A glutamate projects from a loop of acyl-CoA thioester hydrolase, the target here, at one end of a site that runs across a helix to a neighbouring strand. The binder is a nanobody. None of these designs has been made or tested, so all structures and outcomes are computed.

Target sequence: MEAKPCSASLAIKTTHVLPPDTNPYNTLFGGKLMAHLDDIAGIAAVKHANNPVVTASTDSVDFLAPVRVGQYISIEAFVTWTHNTSMEVFIRAITEDIKTGDRKACTTAFMTFVAIDENGKPISVPPVYPENEDEKMLHESAPLRANRREERRLNSKKLAETFGTTYRTEK

Starting nanobody: QVQLVETGGGLVQPGGSLRLSCTASGFTSSDKYSTWYRQAPGKQRELVAVIANSDGTTNYTDSVRGRFTISRDNTKNMVYLQMNSLKPEDTAVYYCNVNGPGSWGQGTQVTVSS

Structure prediction before any mutation:
């Protein structure tokens, strides 16, 4: 399977933050922002895999600055690293003030997707390669993030077993 | 159960236009993306266009960017692909998918030939 550059999966979305999407403090609801991140990351993963994908995990989301009504927010995503059937996607969000043109980095995130075939089974994805120093840094550091992701997944399984399926309101 | 039917294919001359439609029955709100893929004879299926069902964000493979437009109508459970400035290399069977297993139709043939 021929390798693809990180740029081949680049997905970009720009949207205007409007009052219906904000809380009483005129900032974008965190849930709305999370949905934008997931949508763009999934599109990047689909572009890389040429197959349907499912979200395997939201590995990290870091909110660095508020997103306010009246700003534009641009969200960029691309695949940084692959392992068999899985793809790591890096996402960043940048706000731009309409009047001043001032920009701020407001969010960074990593998410993991798995490509699936017609039967919903995991399917191999092409390798990815970096084309510049920033992509190389993300690509080369990805195995460490993958190890942390696996450790977290094992701990999550233990938590799920500990709490089981009986609702806390039952008893 | 999602059932997909693609229509609108046909024979067209280079530079022509076609509009493909995809009818989805059993559509659910959990579907995140609607996509068009194509498969030319002897080639693997490739993504053509994707649209996020939540807000209409689109993306395209480079070879069709600026010529094709994906859209959807959630009230009618319809996904469309407007294809302009068609080229012989666009000849393929076109499939829609709602980004999930078991949601593939038979496809619709598009042939661009002078």
């Amino acid at each position: 399977m021929e390798a693809k550059p990180c740029s081949a999966s680049l997905a970009i979305k720009t949207t205007h933050v409007l009052p219906p999407d904000t809380n009483p403090y005129n900032t974008l609801f965190g849930g709305k922002l999370m949905a934008h991140l997931d949508d763009i990351a999934g599109i990047a993963a689909v572009k890389h895999a040429n197959n349907p994908v499912v979200t395997a995990s939201t590995d990290s989301v870091d909110f660095l600055a508020p997103v306010r009504v009246g700003q534009y927010i641009s969200i960029e995503a691309f695949v940084t690293w692959t392992h068999n059937t899985s793809m790591e996607v890096f996402i960043r969000a940048i706000t731009e003030d309409i009047k001043t043109g001032d920009r701020k980095a407001c969010t960074t995130a990593f998410m993991t997707f798995v490509a699936i075939d017609e039967n919903g089974k995991p399917i191999s994805v092409p390798p990815v390669y970096p084309e510049n120093e920033d992509e190389k840094m993300l690509h080369e550091s990805a195995p460490l993030r993958a190890n942390r992701r696996e450790e977290r997944r094992l701990n999550s399984k233990k938590l799920a077993e500990t709490f089981g399926t009986t609702y806390r309101t039952e008893k | 159960q999602v059932q997909l039917v693609e229509t609108g294919g046909g024979l067209v001359q280079p530079g022509g236009s076609l509009r493909l439609s995809c009818t989805a029955s059993g559509f659910t709100s959990s579907d995140k993306y609607s996509t068009w893929y194509r498969q030319a004879p002897g080639k693997q299926r490739e993504l053509v266009a994707v649209i996020a069902n939540s807000d209409g964000t689109t993306n395209y493979t480079d070879s069709v960017r600026g010529r094709f437009t994906i859209s959807r109508d959630n009230t009618k459970n319809m996904v469309y692909l407007q294809m302009n400035s068609l080229k012989p290399e666009d000849t393929a069977v076109y499939y829609c998918n709602v980004n999930g297993p078991g949601s593939w139709g038979q496809g619709t043939q598009v042939t661009v030939s002078s």

Numbering is sequential along each chain, without antibody conventions. Initially, the binder's CDR1 and CDR2 loops meet the target helix around Asp38, Asp39 and Ile43, while CDR3 reaches that glutamate, Glu118. Each design edits the current lead, beginning with this sequence.

Is the Gly100→Ser design a stronger binder than the current lead? No, it is predicted to be about equivalent. This CDR3 glycine only grazes target Pro52, and serine makes no lasting contact, so its hydroxyl appears to add nothing here.

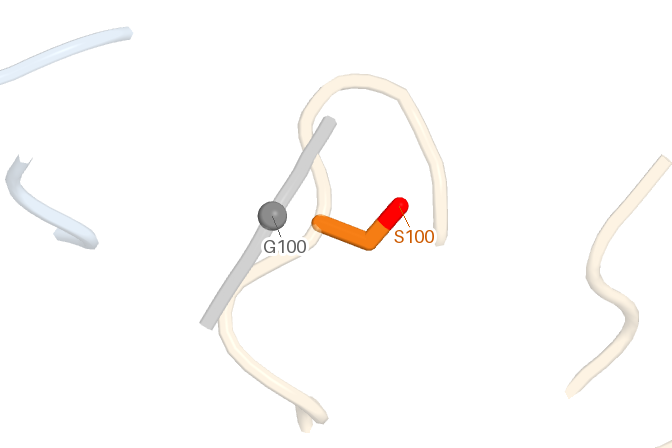
Gly100→Ser, with the old side chain gray and the new one orange; target residues, blue in close-ups, are too distant to appear. The close-ups each come from a single predicted structure, whose polar contacts are dashed; some don't hold up in repeat predictions, and the text doesn't count them.

Do Asn59→Trp, Gly100→Tyr and Pro101→Ser together favour or disfavour binding? They strongly disfavour it in the prediction. CDR2's Asn59 normally touches target Ile43 and hydrogen-bonds to Lys47, while CDR3's Pro101 rests against target Ile116 and Gly120. No reliable complex emerges. The bulky aromatics may crowd the interface, but no single edit can be blamed.

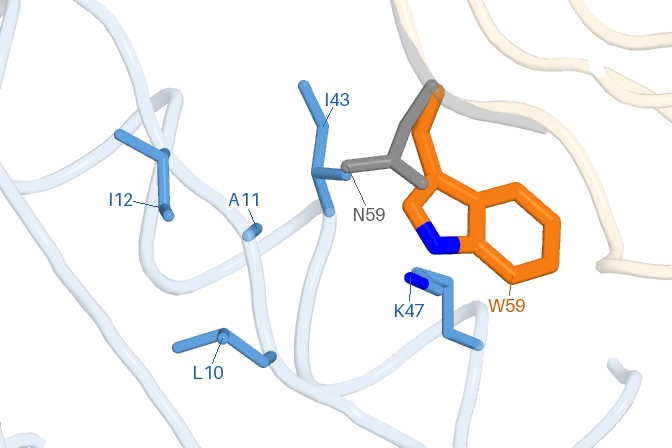
Asn59→Trp, overlaid on the earlier pose, near target Ile43 and Lys47.

Does Asn59→Ala leave the target bound more firmly? No, about as firmly, as modelled. Alanine gives up the hydrogen bond to target Lys47 and the contact with Ile43, yet still touches Lys47. The amide seems dispensable, perhaps because water serves an exposed lysine equally well.

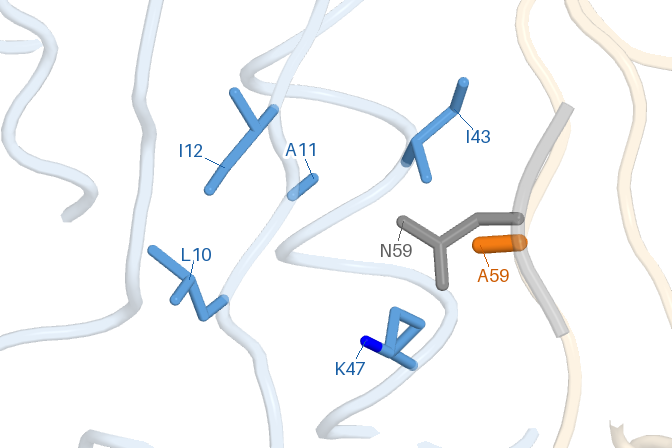
Asn59→Ala near target Ile43 and Lys47.

Would a design with Asp55→Gly, Asn59→Thr and Asn99→Arg bind less well than the current lead? Yes, it is predicted to bind far less well. The edits remove CDR2's salt bridge from Asp55 to target Lys13 and put a long, charged side chain at a CDR3 position with no regular contact. Either could matter, but the resulting arrangement is too uncertain to interpret.

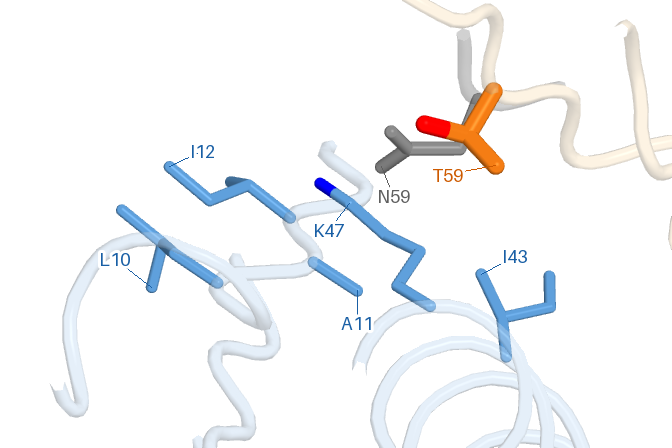
Asn59→Thr near target Ile43 and Lys47.

Is a design with Asn97→Lys, Val98→Leu and Gly102→Ser expected to keep, gain or lose binding? It is expected to gain, and becomes the current lead. In CDR3, Lys97 lies against target Pro52, which asparagine only brushed, and Leu98 now grazes it too, although framework Trp104 loses that contact. Ser102 keeps glycine's backbone hydrogen bond to target Glu118. Lysine's long hydrocarbon stem plausibly suits the proline ring, but the credit belongs to the edits as a group.

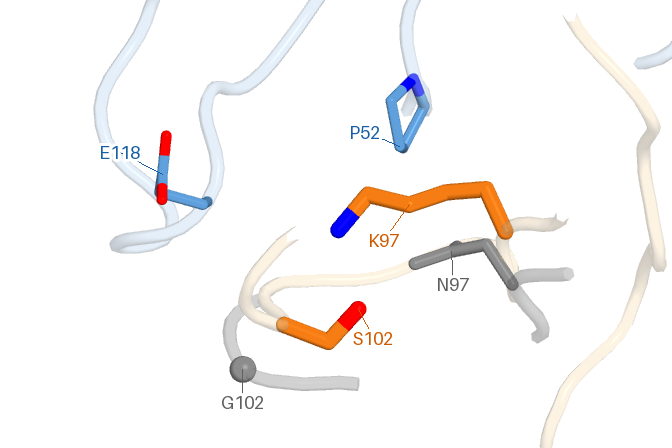
Asn97→Lys and Gly102→Ser with target Pro52 and Glu118.

Does Ser102→Pro make a stronger binder? No, the prediction is much weaker. The backbone hydrogen bond to target Glu118 disappears, leaving only a glancing contact. Proline has no amide hydrogen to donate and restricts the backbone, either of which could spoil this pairing.

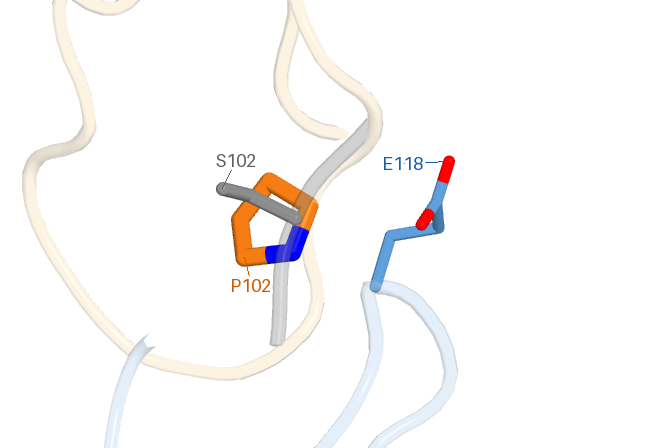
Ser102→Pro beside target Glu118.

Does Ser103→Asp favour or disfavour binding? It is predicted to do neither, so Ser103 stays. Both residues only skim target Glu118 from the end of CDR3, probably too loosely for the added negative charge to matter.

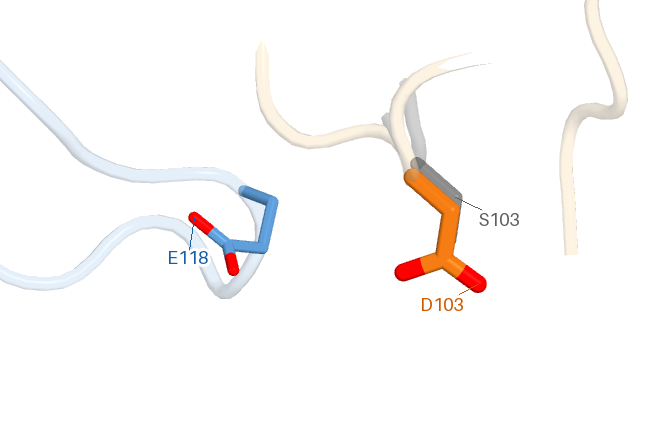
Ser103→Asp beside target Glu118.

Does Pro101→His hold the target more firmly than the current lead does? No, less firmly, as computed. Proline nestles against target Asn119 and Gly120, whereas histidine only brushes that loop. Binder Ser102 also loses its bond to Glu118, and binder Asn99 loses the contact with Pro52 and hydrogen bond to Val53's backbone that it makes in the lead. Proline's rigid ring may hold its neighbours in position.

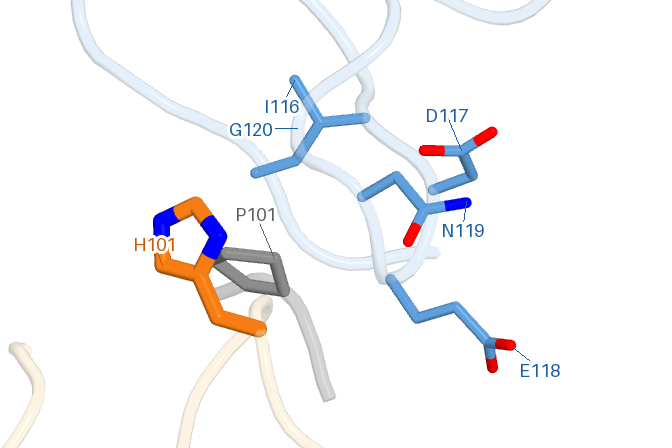
Pro101→His beside the target loop from Ile116 to Gly120.

Would the Pro101→Gln design bind less well? Yes, far less well in the model. Glutamine makes only faint contacts along the same target loop, and binder Asn99 and Ser102 suffer the same losses. Since an aromatic ring and a flexible amide both fall short, proline's shape probably matters.

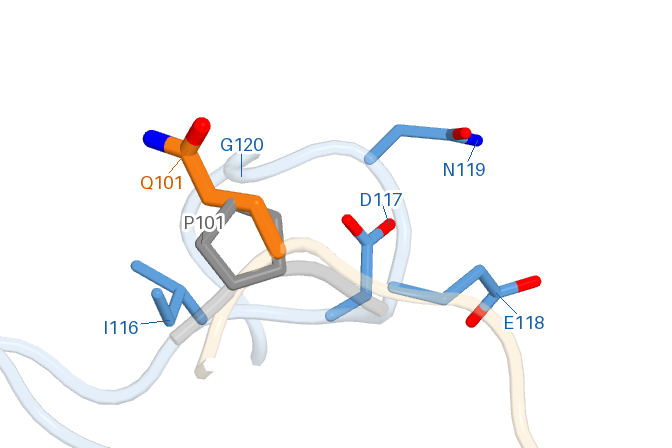
Pro101→Gln beside the target loop from Ile116 to Gly120.

Should Ser54→Val, Lys97→Met and Ser102→Gly together keep, gain or lose binding? A large loss is predicted. Met97 still meets target Pro52 and Gly102 still bonds to Glu118, but valine cannot reproduce the hydrogen bond from CDR2's Ser54 to target Asp39. Binder Pro101 also leaves Asn119, while Thr57 gains contact with Ile40. The missing hydroxyl is one suspect, though this design does not isolate it.

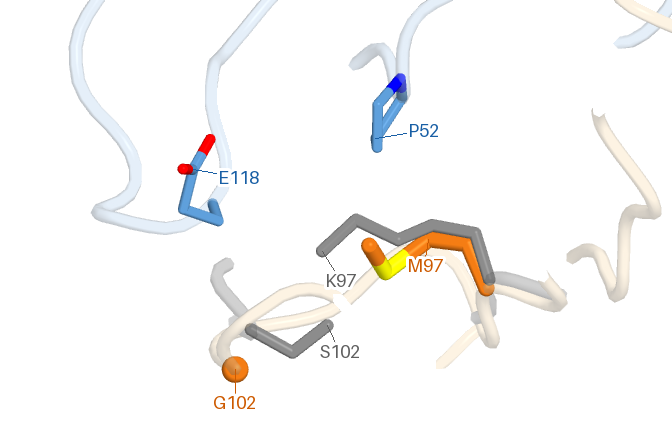
Lys97→Met and Ser102→Gly with target Pro52 and Glu118.

Is the Thr57→Glu design a stronger binder than the current lead? No, it is modelled as weaker. Both residues lie against target Lys13 from CDR2, and glutamate forms no salt bridge despite its opposite charge. The contacts leave the loss unexplained.

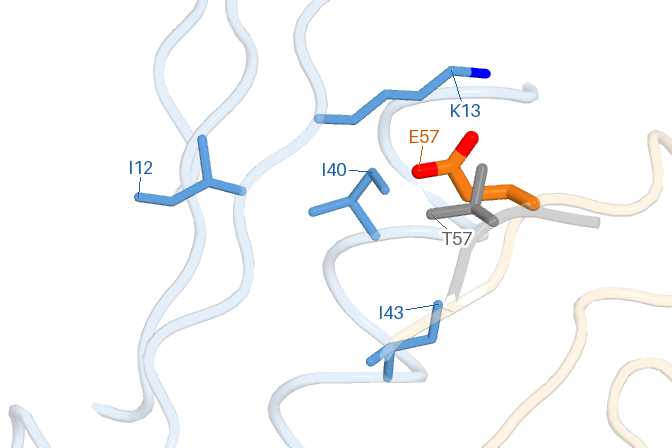
Thr57→Glu near target Lys13, Ile40 and Ile43.

Do Thr57→Ala, Gly100→Ala and Pro101→Ser favour or disfavour binding? Together they are predicted to disfavour it heavily. They alter the binder's contact with target Lys13 and the CDR3 stretch facing Pro52 and Gly120, and no dependable binding geometry results. Losing the proline fits the earlier single edits, although the other changes may contribute.

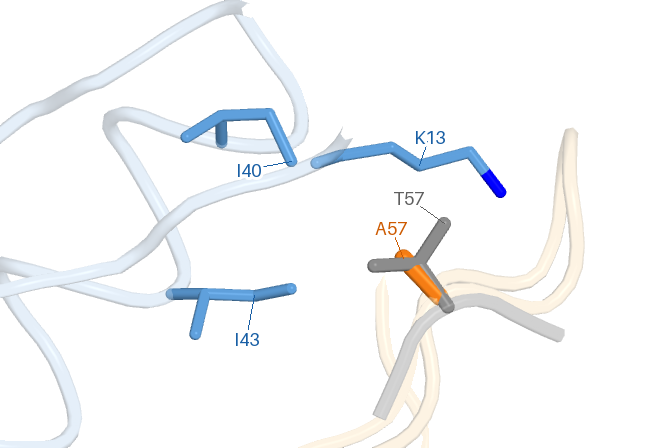
Thr57→Ala near target Lys13, Ile40 and Ile43.

Do Thr57→Lys, Asn99→Asp and Gly100→Ser leave the target more firmly bound? No, much less firmly, by prediction. Lysine brings a like charge toward target Lys13, and aspartate replaces the asparagine that bonds to target Val53's backbone. Either change could be costly, but with no trustworthy pose this remains an inference.

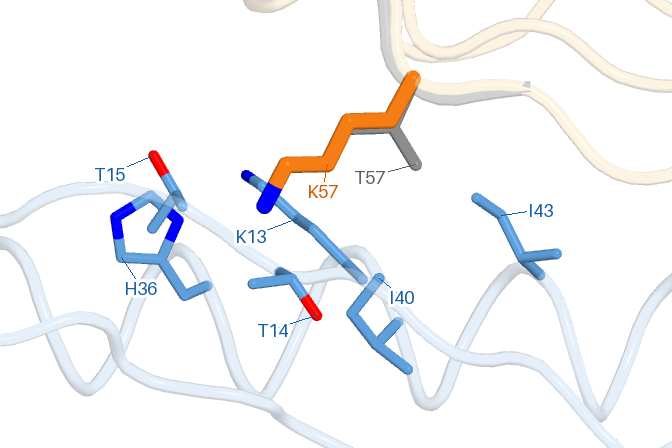
Thr57→Lys, overlaid on the earlier pose, near target Lys13, His36 and Ile40.

Would the Tyr33→Leu design bind less well? No, it is predicted to bind better, and becomes the current lead. This CDR1 tyrosine hydrogen-bonds to target Asp38's backbone and covers Gly42 and Ile43. Leucine drops the bond but keeps the nonpolar contacts, and binder Val50 now reaches target Val46. A smaller aliphatic side chain may let the binder settle more snugly on the helix.

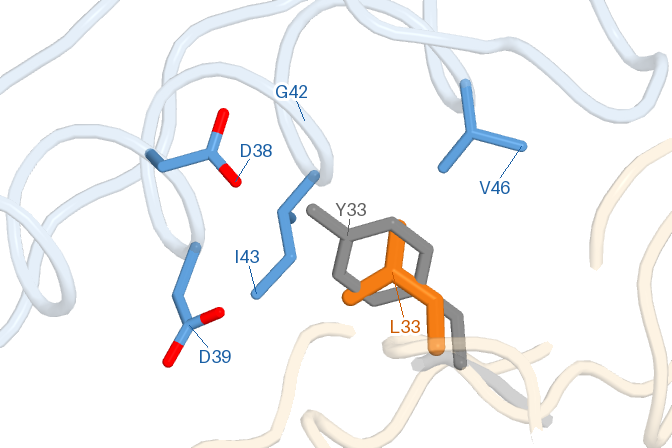
Tyr33→Leu against target Asp38, Gly42, Ile43 and Val46.

Is Gly100→Ser, made on this lead, expected to keep, gain or lose binding? It is expected to gain, and is carried forward. Glycine has no consistent contact here, while serine lightly touches target Pro52 and Ile116, and binder Trp104 returns to Pro52. The same edit was neutral in the starting sequence, so its benefit seems to depend on the intervening changes.

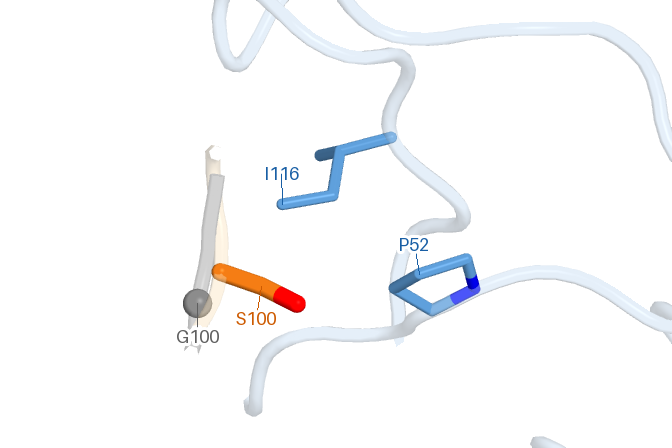
Gly100→Ser near target Pro52 and Ile116.

Does Lys97→Leu give a stronger binder? No, a far weaker one is predicted. Leucine still lies against target Pro52, but binder Val50 loses Val46 and Pro101 loses Asn119. Nonpolar contact alone seems insufficient, and lysine's length or charge may help seat the binder.

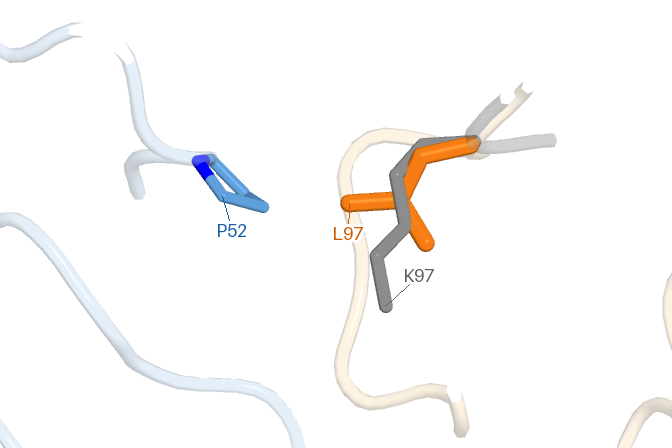
Lys97→Leu beside target Pro52.

Does reverting with Lys97→Asn, Ser100→Gly and Ser102→Gly favour or disfavour binding? It disfavours binding in the model. Asn97 merely grazes target Pro52 and binder Pro101 loses Asn119, although the backbone bond to Glu118 survives and binder Asn99 regains its bond to Val53. This supports the retained CDR3 residues collectively, without separating their roles.

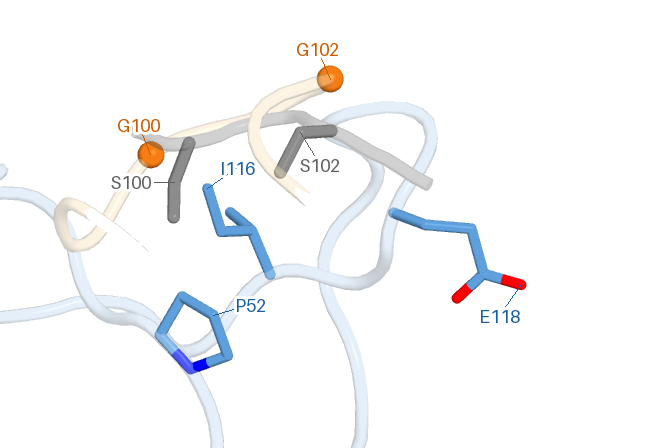
Ser100→Gly and Ser102→Gly near target Pro52, Ile116 and Glu118.

Does Ser54→Ala leave the target bound more firmly than the current lead does? No, far less firmly, as predicted. Alanine lacks only the hydroxyl that bonds to target Asp39, yet no convincing complex is found. Together with the valine design, this suggests that the hydrogen bond anchors CDR2.

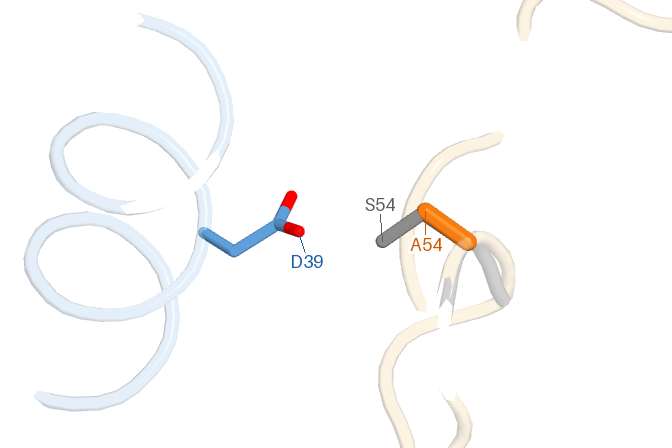
Ser54→Ala, overlaid on the earlier pose, beside target Asp39.

The best design overall carries Tyr33→Leu, Asn97→Lys, Val98→Leu, Gly100→Ser and Gly102→Ser. It is predicted to bind far better than the starting nanobody, and its interface is modelled with confidence.

Final nanobody: QVQLVETGGGLVQPGGSLRLSCTASGFTSSDKLSTWYRQAPGKQRELVAVIANSDGTTNYTDSVRGRFTISRDNTKNMVYLQMNSLKPEDTAVYYCKLNSPSSWGQGTQVTVSS

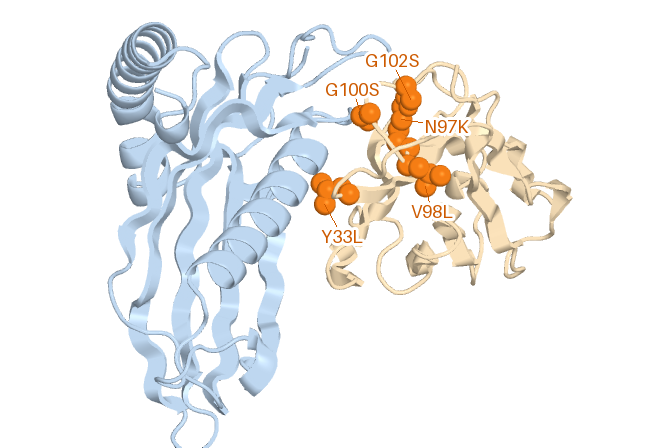
The final complex, with the target pale blue, the binder pale orange and the changed side chains as orange spheres.

Along the target's helix and strand, the predictions favour a hydroxyl at binder position 54 for Asp39, leucine over tyrosine at 33 for Gly42 and Ile43, and threonine at 57 beside Lys13. The binder's salt bridges from Lys32 to Asp38 and from Asp55 to Lys13 persist, though neither is tested alone. Along the target's loops, they favour lysine at binder position 97 against Pro52, serine at 100 in the improved background, proline at 101 against Asn119 and Gly120, and a backbone at 102 able to hydrogen-bond with Glu118.

Binder position 59 tolerates alanine and 103 tolerates aspartate, with no predicted gain. The predictions argue against removing Ser54's hydroxyl, replacing Pro101, or introducing glutamate at 57, leucine at 97 or proline at 102.